Scientist: The target is a kinase-like domain-containing protein from the fungal family Gigasporaceae.

Target sequence: MLVLQFANGGNLRNYLQSKQKDGIYKNSWAEIIRISTEITNGLKYLHDRGTIHRDLHSKNILMNDDKALIADFGISKNELEMTVTGSNIAGMPAYIEPQCLINENGKRDRKSDIYSLGVLLWELTSGVPPFHNFGTLIIVIKISKNEREKVVPNTPTNYVNLYKKCWSTDPNNRPELKDVLFELKKLAEEETIEFITNEINNGPEQSPMNLM

Starting binder, a 66-residue minibinder: QDEDFSGFSRAQLLHRIKEAADDVSRESGQEVVVPVPPSATNEQLQEELNLLLRVARMLRYLARLQ

Co-folded model of the target and the binder:
Amino acid sequence: MLVLQFANGGNLRNYLQSKQKDGIYKNSWAEIIRISTEITNGLKYLHDRGTIHRDLHSKNILMNDDKALIADFGISKNELEMTVTGSNIAGMPAYIEPQCLINENGKRDRKSDIYSLGVLLWELTSGVPPFHNFGTLIIVIKISKNEREKVVPNTPTNYVNLYKKCWSTDPNNRPELKDVLFELKKLAEEETIEFITNEINNGPEQSPMNLM
Amino acid sequence: QDEDFSGFSRAQLLHRIKEAADDVSRESGQEVVVPVPPSATNEQLQEELNLLLRVARMLRYLARLQ
């Protein structure tokens, strides 16, 4: 779907910020599962047609009439969205799979998008960009050491297991999108929690650089 | 993707660590210092060197996205 009018829809980052009050993110669990499913369906639609997104993050998920839609790159979207996807976006390096970045021929593939999806699924529970308190260098160091964001307390276990598989360091351990959708359908039918809550830590950056 | 440095002497490893730390400093715009304790084993030095090399590669990739 092409979205040229964004007056009141915004993106997923804006939506998640709208669910924060007094330093606390709170959202309906049913809404998180619905949005997760919509993003996953959108990604599967692209992959089934041989399209790899390559730049999946919360500012590239558009919220139109309460539906989450992946921004289409079929029309000069890189130029339209350059300021949204630039290096100034908090947490940006954390969406990029480390295996793709390190390889000499560093081409992104379907499994690269699955990694970014895993980070998005986590972000839906936290309400904040990945590693939002850290600058680019520290984030890169953390990812290079296979560190990932912490589980938000009380997140249903099967959802946690799902996004951890998605952001596996080894691309071969990442699930196919049909399996992600199957797990999300099971989660939608489970009665686990009504709301997810996360206390947002805006503390200053700490550097773990000298670990020897 | 990690390189095999198992044949390197301690002096060679320390030299390569300094070069890699300087490379990370240039790519990040932040000074990176790797204080190596006297007790560090060659295995620990090899791990630190490979970490710095991975970080530098990621930083260069990110710079090219801009």
């Amino acid at each position: 779907m092409l979205v040229l009018q964004f007056a009141n829809g915004g993106n997923l980052r804006n939506y998640l910020q709208s669910k924060q009050k007094d330093g606390i993110y709170k959202n309906s669990w049913a809404e998180i599962i619905r949005i997760s499913t919509e993003i996953t369906n959108g990604l599967k639609y692209l992959h089934d047609r041989g399209t790899i997104h390559r730049d999946l993050h919360s500012k590239n998920i558009l919220m139109n009439d309460d539906k989450a839609l992946i921004a289409d790159f079929g029309i000069s979207k890189n130029e339209l969205e350059m300021t949204v996807t630039g290096s100034n976006i908090a947490g940006m390096p954390a969406y990029i799979e480390p295996q793709c970045l390190i390889n000499e021929n560093g081409k992104r593939d379907r499994k690269s998008d699955i990694y970014s999806l895993g980070v998005l699924l986590w972000e839906l529970t936290s309400g904040v960009p990945p590693f939002h308190n850290f600058g680019t260098l520290i984030i890169v160091i953390k990812i290079s050491k296979n560190e990932r964001e912490k589980v938000v307390p009380n997140t249903p276990t099967n959802y946690v297991n799902l996004y951890k598989k998605c952001w596996s360091t080894d691309p071969n351990n990442r699930p196919e999108l049909k399996d992600v959708l199957f797990e999300l359908k099971k989660l939608a039918e489970e009665e686990t929690i009504e709301f997810i809550t996360n206390e947002i830590n805006n503390g200053p950056e700490q550097s773990p650089m000298n670990l020897m | 993707q990690d390189e095999d440095f198992s044949g390197f002497s301690r002096a060679q490893l320390l030299h390569r660590i300094k070069e890699a730390a300087d490379d990370v400093s240039r790519e990040s715009g932040q000074e990176v210092v790797v204080p190596v304790p006297p007790s560090a084993t060659n295995e620990q030095l090899q791990e630190e060197l490979n970490l710095l090399l991975r970080v530098a590669r990621m930083l260069r990739y990110l710079a090219r996205l801009q």

Where is the site?

Colleague: The binder's second helix lies across a helical patch on the target that includes Leu101, Ile102, Val140 and Ser144. A binder loop meets the target's C-terminal tail at Met209 and Met212. All structures and outcomes here are model predictions, untested by experiment.

Scientist: Does V33T/L51S/V55A/Y61M compromise recognition of the target?

Colleague: No, predicted recognition improves greatly, making this the best design so far. In the second helix, Ser51 keeps leucine's contact with target Lys145 and adds a backbone hydrogen bond to Ser144. Ala55 only grazes the surface where valine packed. Met61 trades tyrosine's contacts with target Ile96 and Arg108 for Glu104, retaining Leu101. Loop residue Thr33 now brushes the tail, and binder Glu48 gains a salt bridge to Lys145. Smaller side chains may let the helix settle closer, but no swap is isolated.

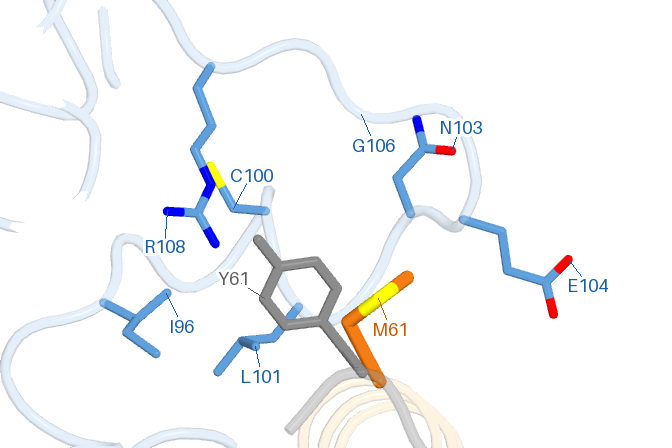
Y61M near target Ile96, Leu101, Glu104 and Arg108, with the old side chain gray, the new one orange and target residues blue. The close-ups each come from a single predicted structure, whose polar contacts are dashed; the text follows the consensus of the predictions, so the two can differ.

Scientist: Which way does V32N/M61Y/L62I/Q66Y shift affinity?

Colleague: Sharply downward in the prediction, with no reliable pose. In the loop, polar asparagine replaces a valine that packed against target Leu137 and Met209. In the second helix, Tyr61 returns and isoleucine reshapes the side chain that met target Pro93 and Leu101. Terminal Gln66 had hardly any contact. Disrupted hydrophobic packing is a plausible cause.

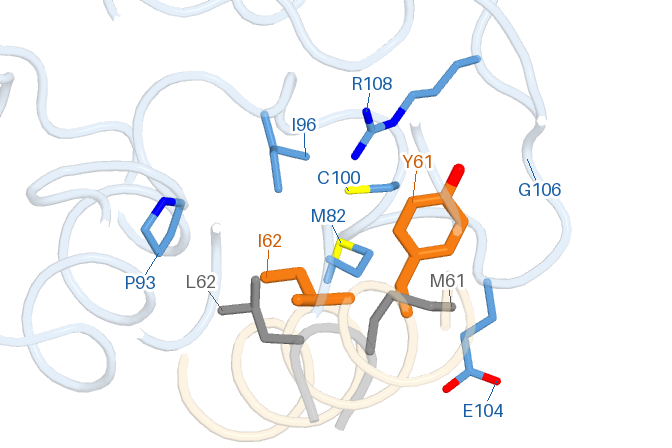
L62I and M61Y near target Pro93, Ile96 and Arg108.

Scientist: Where does E48M/S51G/M58S/L59K stand relative to the best design so far?

Colleague: Far behind, as modelled, and its placement is uncertain. All four swaps are in the second helix. Met58 nestled among target Leu101, Ile102, Val140, Ile143 and Ser144, while Leu59 covered Leu137 and Val140. Small serine and charged lysine probably suit that greasy surface poorly. Met48 also cannot form the salt bridge, and glycine tends to loosen helices.

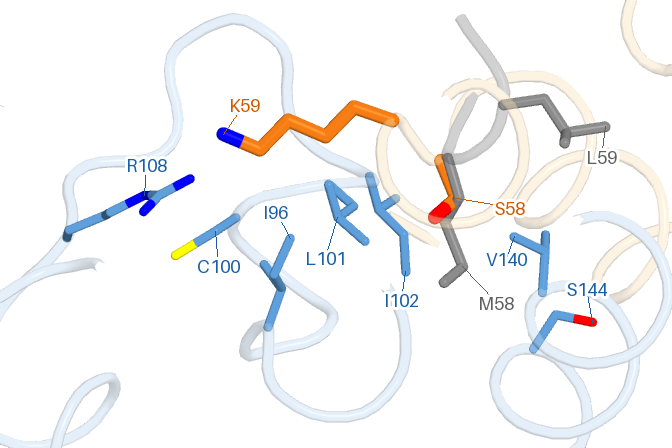
M58S and L59K near target Leu101, Ile102 and Val140, with the mutant laid onto the earlier design's pose.

Scientist: What's your best estimate for L52I/L59V?

Colleague: Much weaker binding, by this estimate, with no convincing docking. Binder Leu52 touched target Met209, and Leu59 met Leu137 and Val140. Both replacements stay hydrophobic but branch near the backbone, which helices tolerate less well, and valine is shorter. Shape seems to matter too.

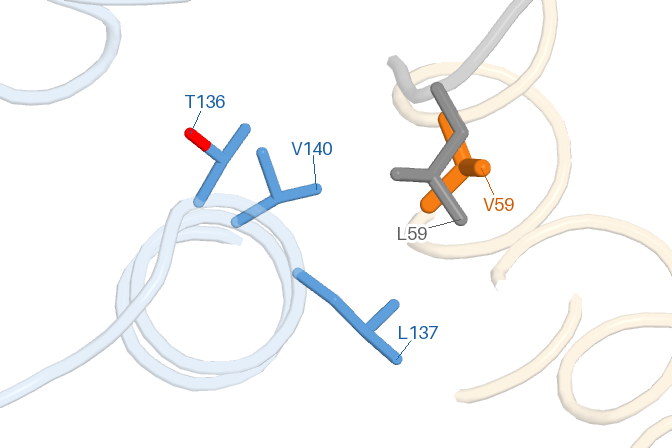
L59V beside target Thr136, Leu137 and Val140.

Scientist: Is binding impaired by S51R/M61Y?

Colleague: Yes, severely in the model, which cannot place it confidently. Arginine puts a long, positive side chain where Ser51 sat against target Ser144 and Lys145, inviting crowding and repulsion. Tyrosine also displaces the methionine that met Leu101 and Glu104, so either could be responsible.

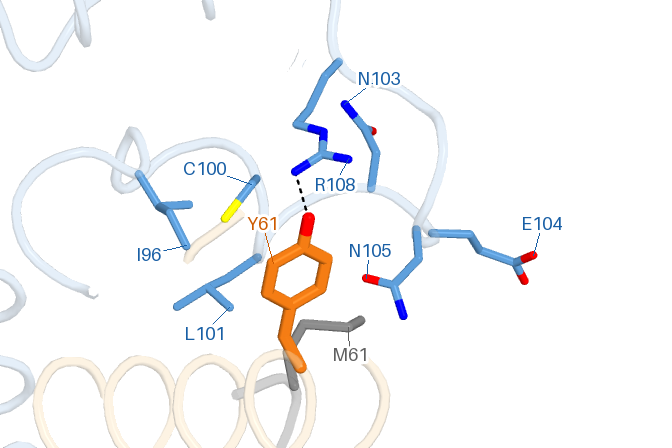
M61Y near target Leu101, Glu104 and Arg108.

Scientist: Does L52M/R57Q/L62F/L65M weaken or strengthen binding?

Colleague: It's predicted to weaken it. Along the second helix, Met52 leaves target Met209 and just skims Ile141. Gln57 keeps arginine's contact with Ile102 and adds a hydrogen bond to its backbone. Phe62 retains Pro93 and reaches Met92, Ile96 and Thr136, but gives up Leu101. Met65 packs against Ile96 and Arg108, where leucine made only glancing contacts elsewhere. The new contacts apparently don't repay the lost ones.

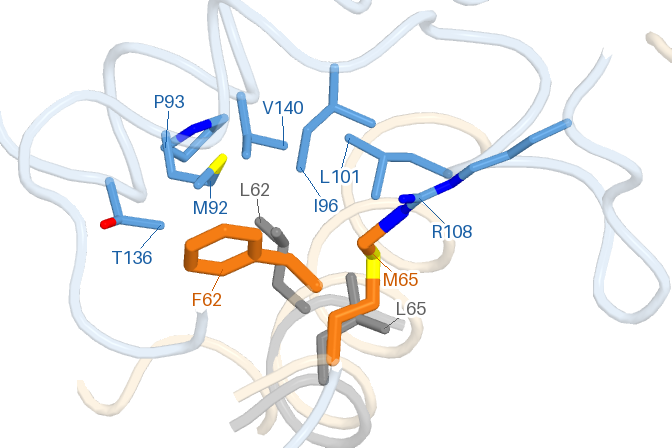
L62F and L65M near target Met92, Pro93, Ile96 and Arg108.

Scientist: Does Q1E/L62S compromise recognition?

Colleague: Yes, predicted recognition falls steeply, leaving no dependable pose. The binder's N-terminal Gln1 scarcely touched the target. The likelier cause is Ser62, too small and polar to cover target Pro93 and Leu101 as leucine did.

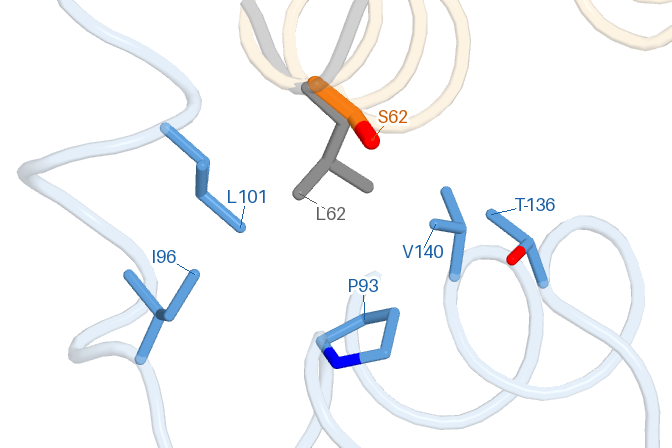
L62S near target Pro93 and Leu101, with the mutant laid onto the earlier design's pose.

Scientist: Predict the direction of the affinity change for Q1N/E48A/R57F/Q66R.

Colleague: Downward; affinity likely drops a long way, and the binding mode is unresolved. The binder's end residues made only faint contacts. In the second helix, Ala48 removes the charge paired with target Lys145, and Phe57 puts a rigid ring where flexible arginine lay against Ile102. Either might be costly.

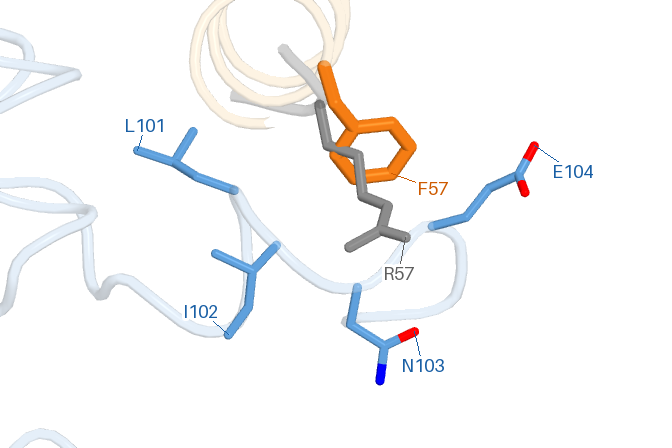
R57F beside target Leu101, Ile102, Asn103 and Glu104.

Scientist: How does R54Y/M58L compare with the best design so far?

Colleague: It's predicted to trail far behind, without a trustworthy pose. In the second helix, Arg54 packed against target Ile102 and hydrogen-bonded to the backbone of Ser144, which tyrosine may not reproduce. Branched leucine may also fit less well than flexible Met58 between target Leu101 and Val140.

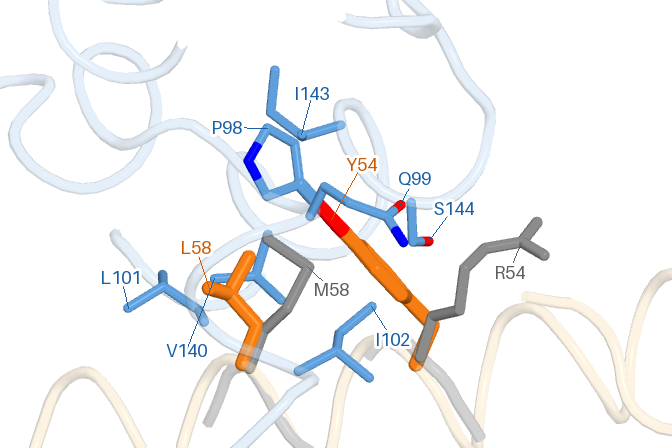
M58L and R54Y near target Leu101, Ile102, Val140 and Ser144.

Scientist: Would you estimate that S9T/T33V/P35K/M61Y strengthens, weakens or preserves binding?

Colleague: Weakens it greatly, by this estimate. Binder position 9, in a loop, stays clear of the target. Val33 and Lys35 exchange contacts around target Asn210 for backbone hydrogen bonds with Leu211. Tyr61 regains Ile96 and Arg108 but leaves Leu101 and Glu104. Binder Val32, Ser51 and Met58 each lose some packing, perhaps because the ring nudges the helix aside. Every return to Tyr61 so far accompanies a loss, though always with other swaps.

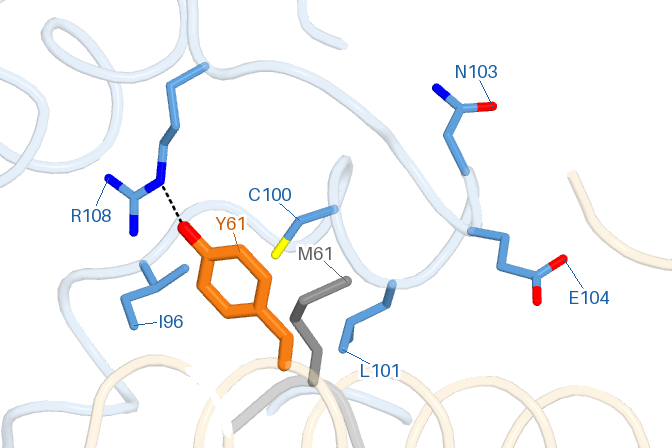
M61Y among target Ile96, Leu101, Glu104 and Arg108.

Scientist: Is binding impaired by Q12E/P35D?

Colleague: Not at all; predicted binding is enhanced, and this becomes the best design so far. Position 12, in the first helix, has no lasting target contact either way. In the loop, proline simply rested on target Asn210, whereas Asp35 hydrogen-bonds to it and pairs backbones with Leu211. Binder Thr33 gains hydrogen bonds with Met209 and Asn210, and Val32 reaches Leu211, although Ser51 loses Lys145. Replacing proline frees a backbone NH, but Lys35 offered that too, so aspartate's side chain or the accompanying residues probably matter.

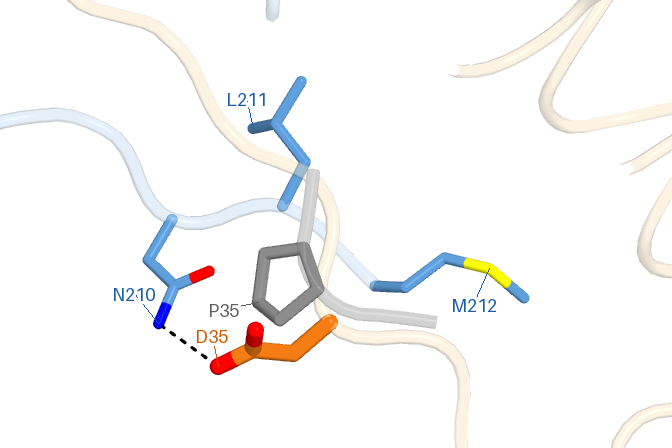
P35D beside target Asn210, Leu211 and Met212.

Scientist: Does S28G/L53I weaken or strengthen binding?

Colleague: It strengthens predicted binding, so both swaps join the best design so far. In the first helix, Gly28 has only slight contact with target Leu137, where serine packed. Position 53, in the second helix, makes no steady target contact before or after. The contacts don't explain this gain.

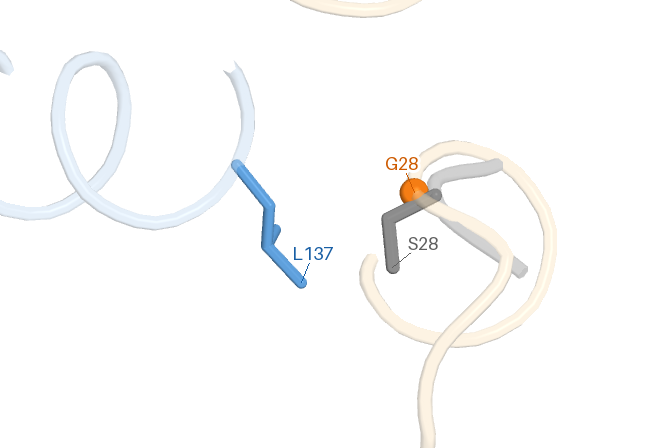
S28G beside target Leu137.

Scientist: Does V34L/L62F compromise recognition?

Colleague: Yes, heavily, according to the prediction. In the loop, Leu34 keeps valine's contact with target Leu211 but loses Met212. Phe62 again spreads over Met92, Pro93, Ile96 and Thr136 while leaving Leu101. Binder Val24 and Ala55 gain contact with target Ile141, suggesting that the bulkier residues shift the fit.

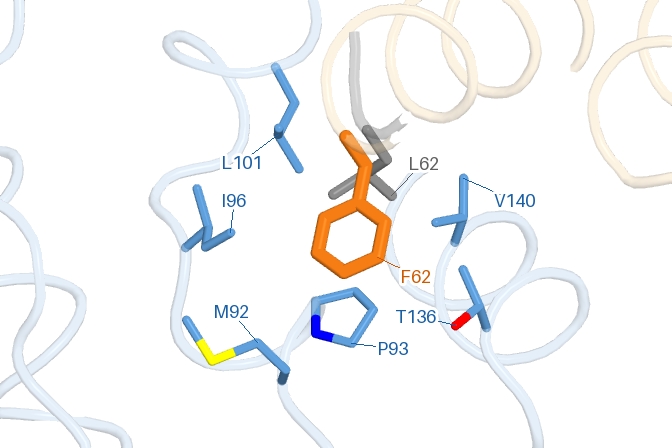
L62F near target Met92, Pro93, Ile96 and Thr136.

Scientist: Which way does T33Y/V36L move affinity?

Colleague: Expected affinity drops markedly. Both swaps are in the loop. Tyr33 keeps the backbone pairing with target Leu211 but loses threonine's hydrogen bonds with Met209 and Asn210. Leu36 packs against Met212, which valine only brushed, yet binder Leu45 loses that contact. Binder Val32 also leaves Met209, and Arg64 loses its salt bridge to target Glu104. The larger side chains may unsettle the pairing with the tail.

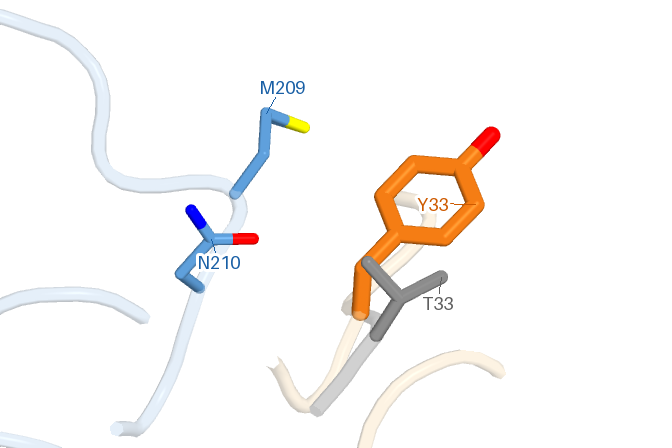
T33Y beside target Met209 and Asn210.

Scientist: Where does V24R/L59I/L62P/L65K stand?

Colleague: Far behind in the prediction, with no credible pose. Arg24 in the first helix and Lys65 in the second put charges where hydrophobic residues lightly touched target Leu137, Ile141 and Leu101. Ile59 alters the shape facing Val140, while Pro62 removes the leucine covering Pro93 and probably disrupts the helix.

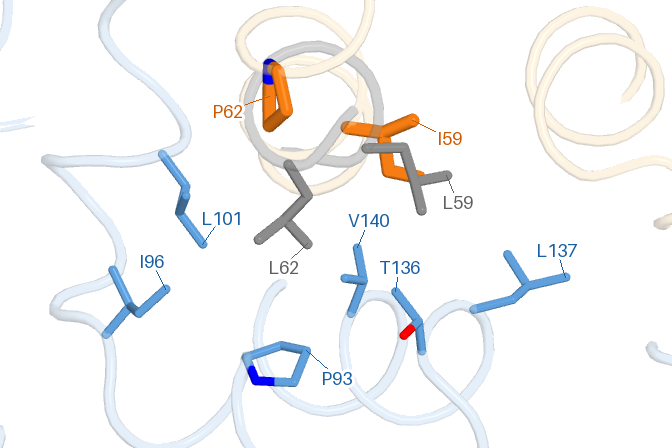
L62P and L59I near target Pro93, Leu101, Leu137 and Val140, with the mutant laid onto the earlier design's pose.

Scientist: Which design is best overall?

Colleague: The one carrying Q12E/S28G/V33T/P35D/L51S/L53I/V55A/Y61M. Its predicted binding is far better than the starting design's, and its interface is modelled confidently.

Final sequence: QDEDFSGFSRAELLHRIKEAADDVSREGGQEVTVDVPPSATNEQLQEELNSLIRAARMLRMLARLQ

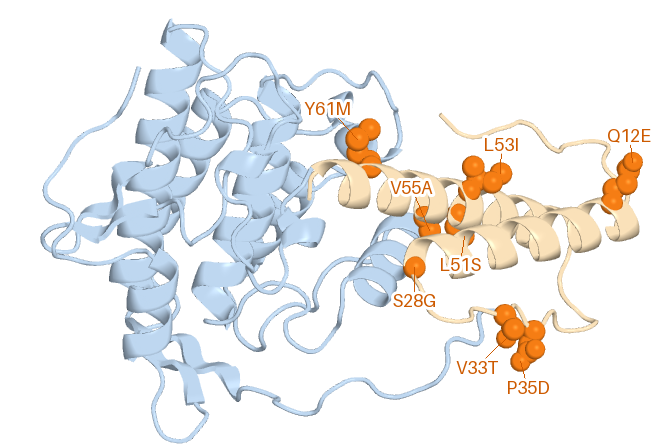
The final complex, with the target pale blue, the binder pale orange and side chains that differ from the start as orange spheres.

Scientist: What does this target want from a binder?

Colleague: The predictions favor a helix presenting flexible methionines at 58 and 61 and leucines at 59 and 62 to the patch around target Pro93, Leu101, Leu137 and Val140, with small residues at 51 and 55. Around these, binder Glu48 pairs with target Lys145, Arg64 with Glu104, and Arg54 with the backbone of Ser144. They also favor a loop that pairs backbones with the target's tail, using polar Thr33 and Asp35, while Val32 and Val34 pack against Met209, Leu211 and Met212.

They disfavor aromatic rings at binder positions 33, 61 and 62, polar or beta-branched replacements for Leu59 and Leu62, proline in the helix and loss of Glu48. Every swap comes in a group, so these single-position preferences remain inferences.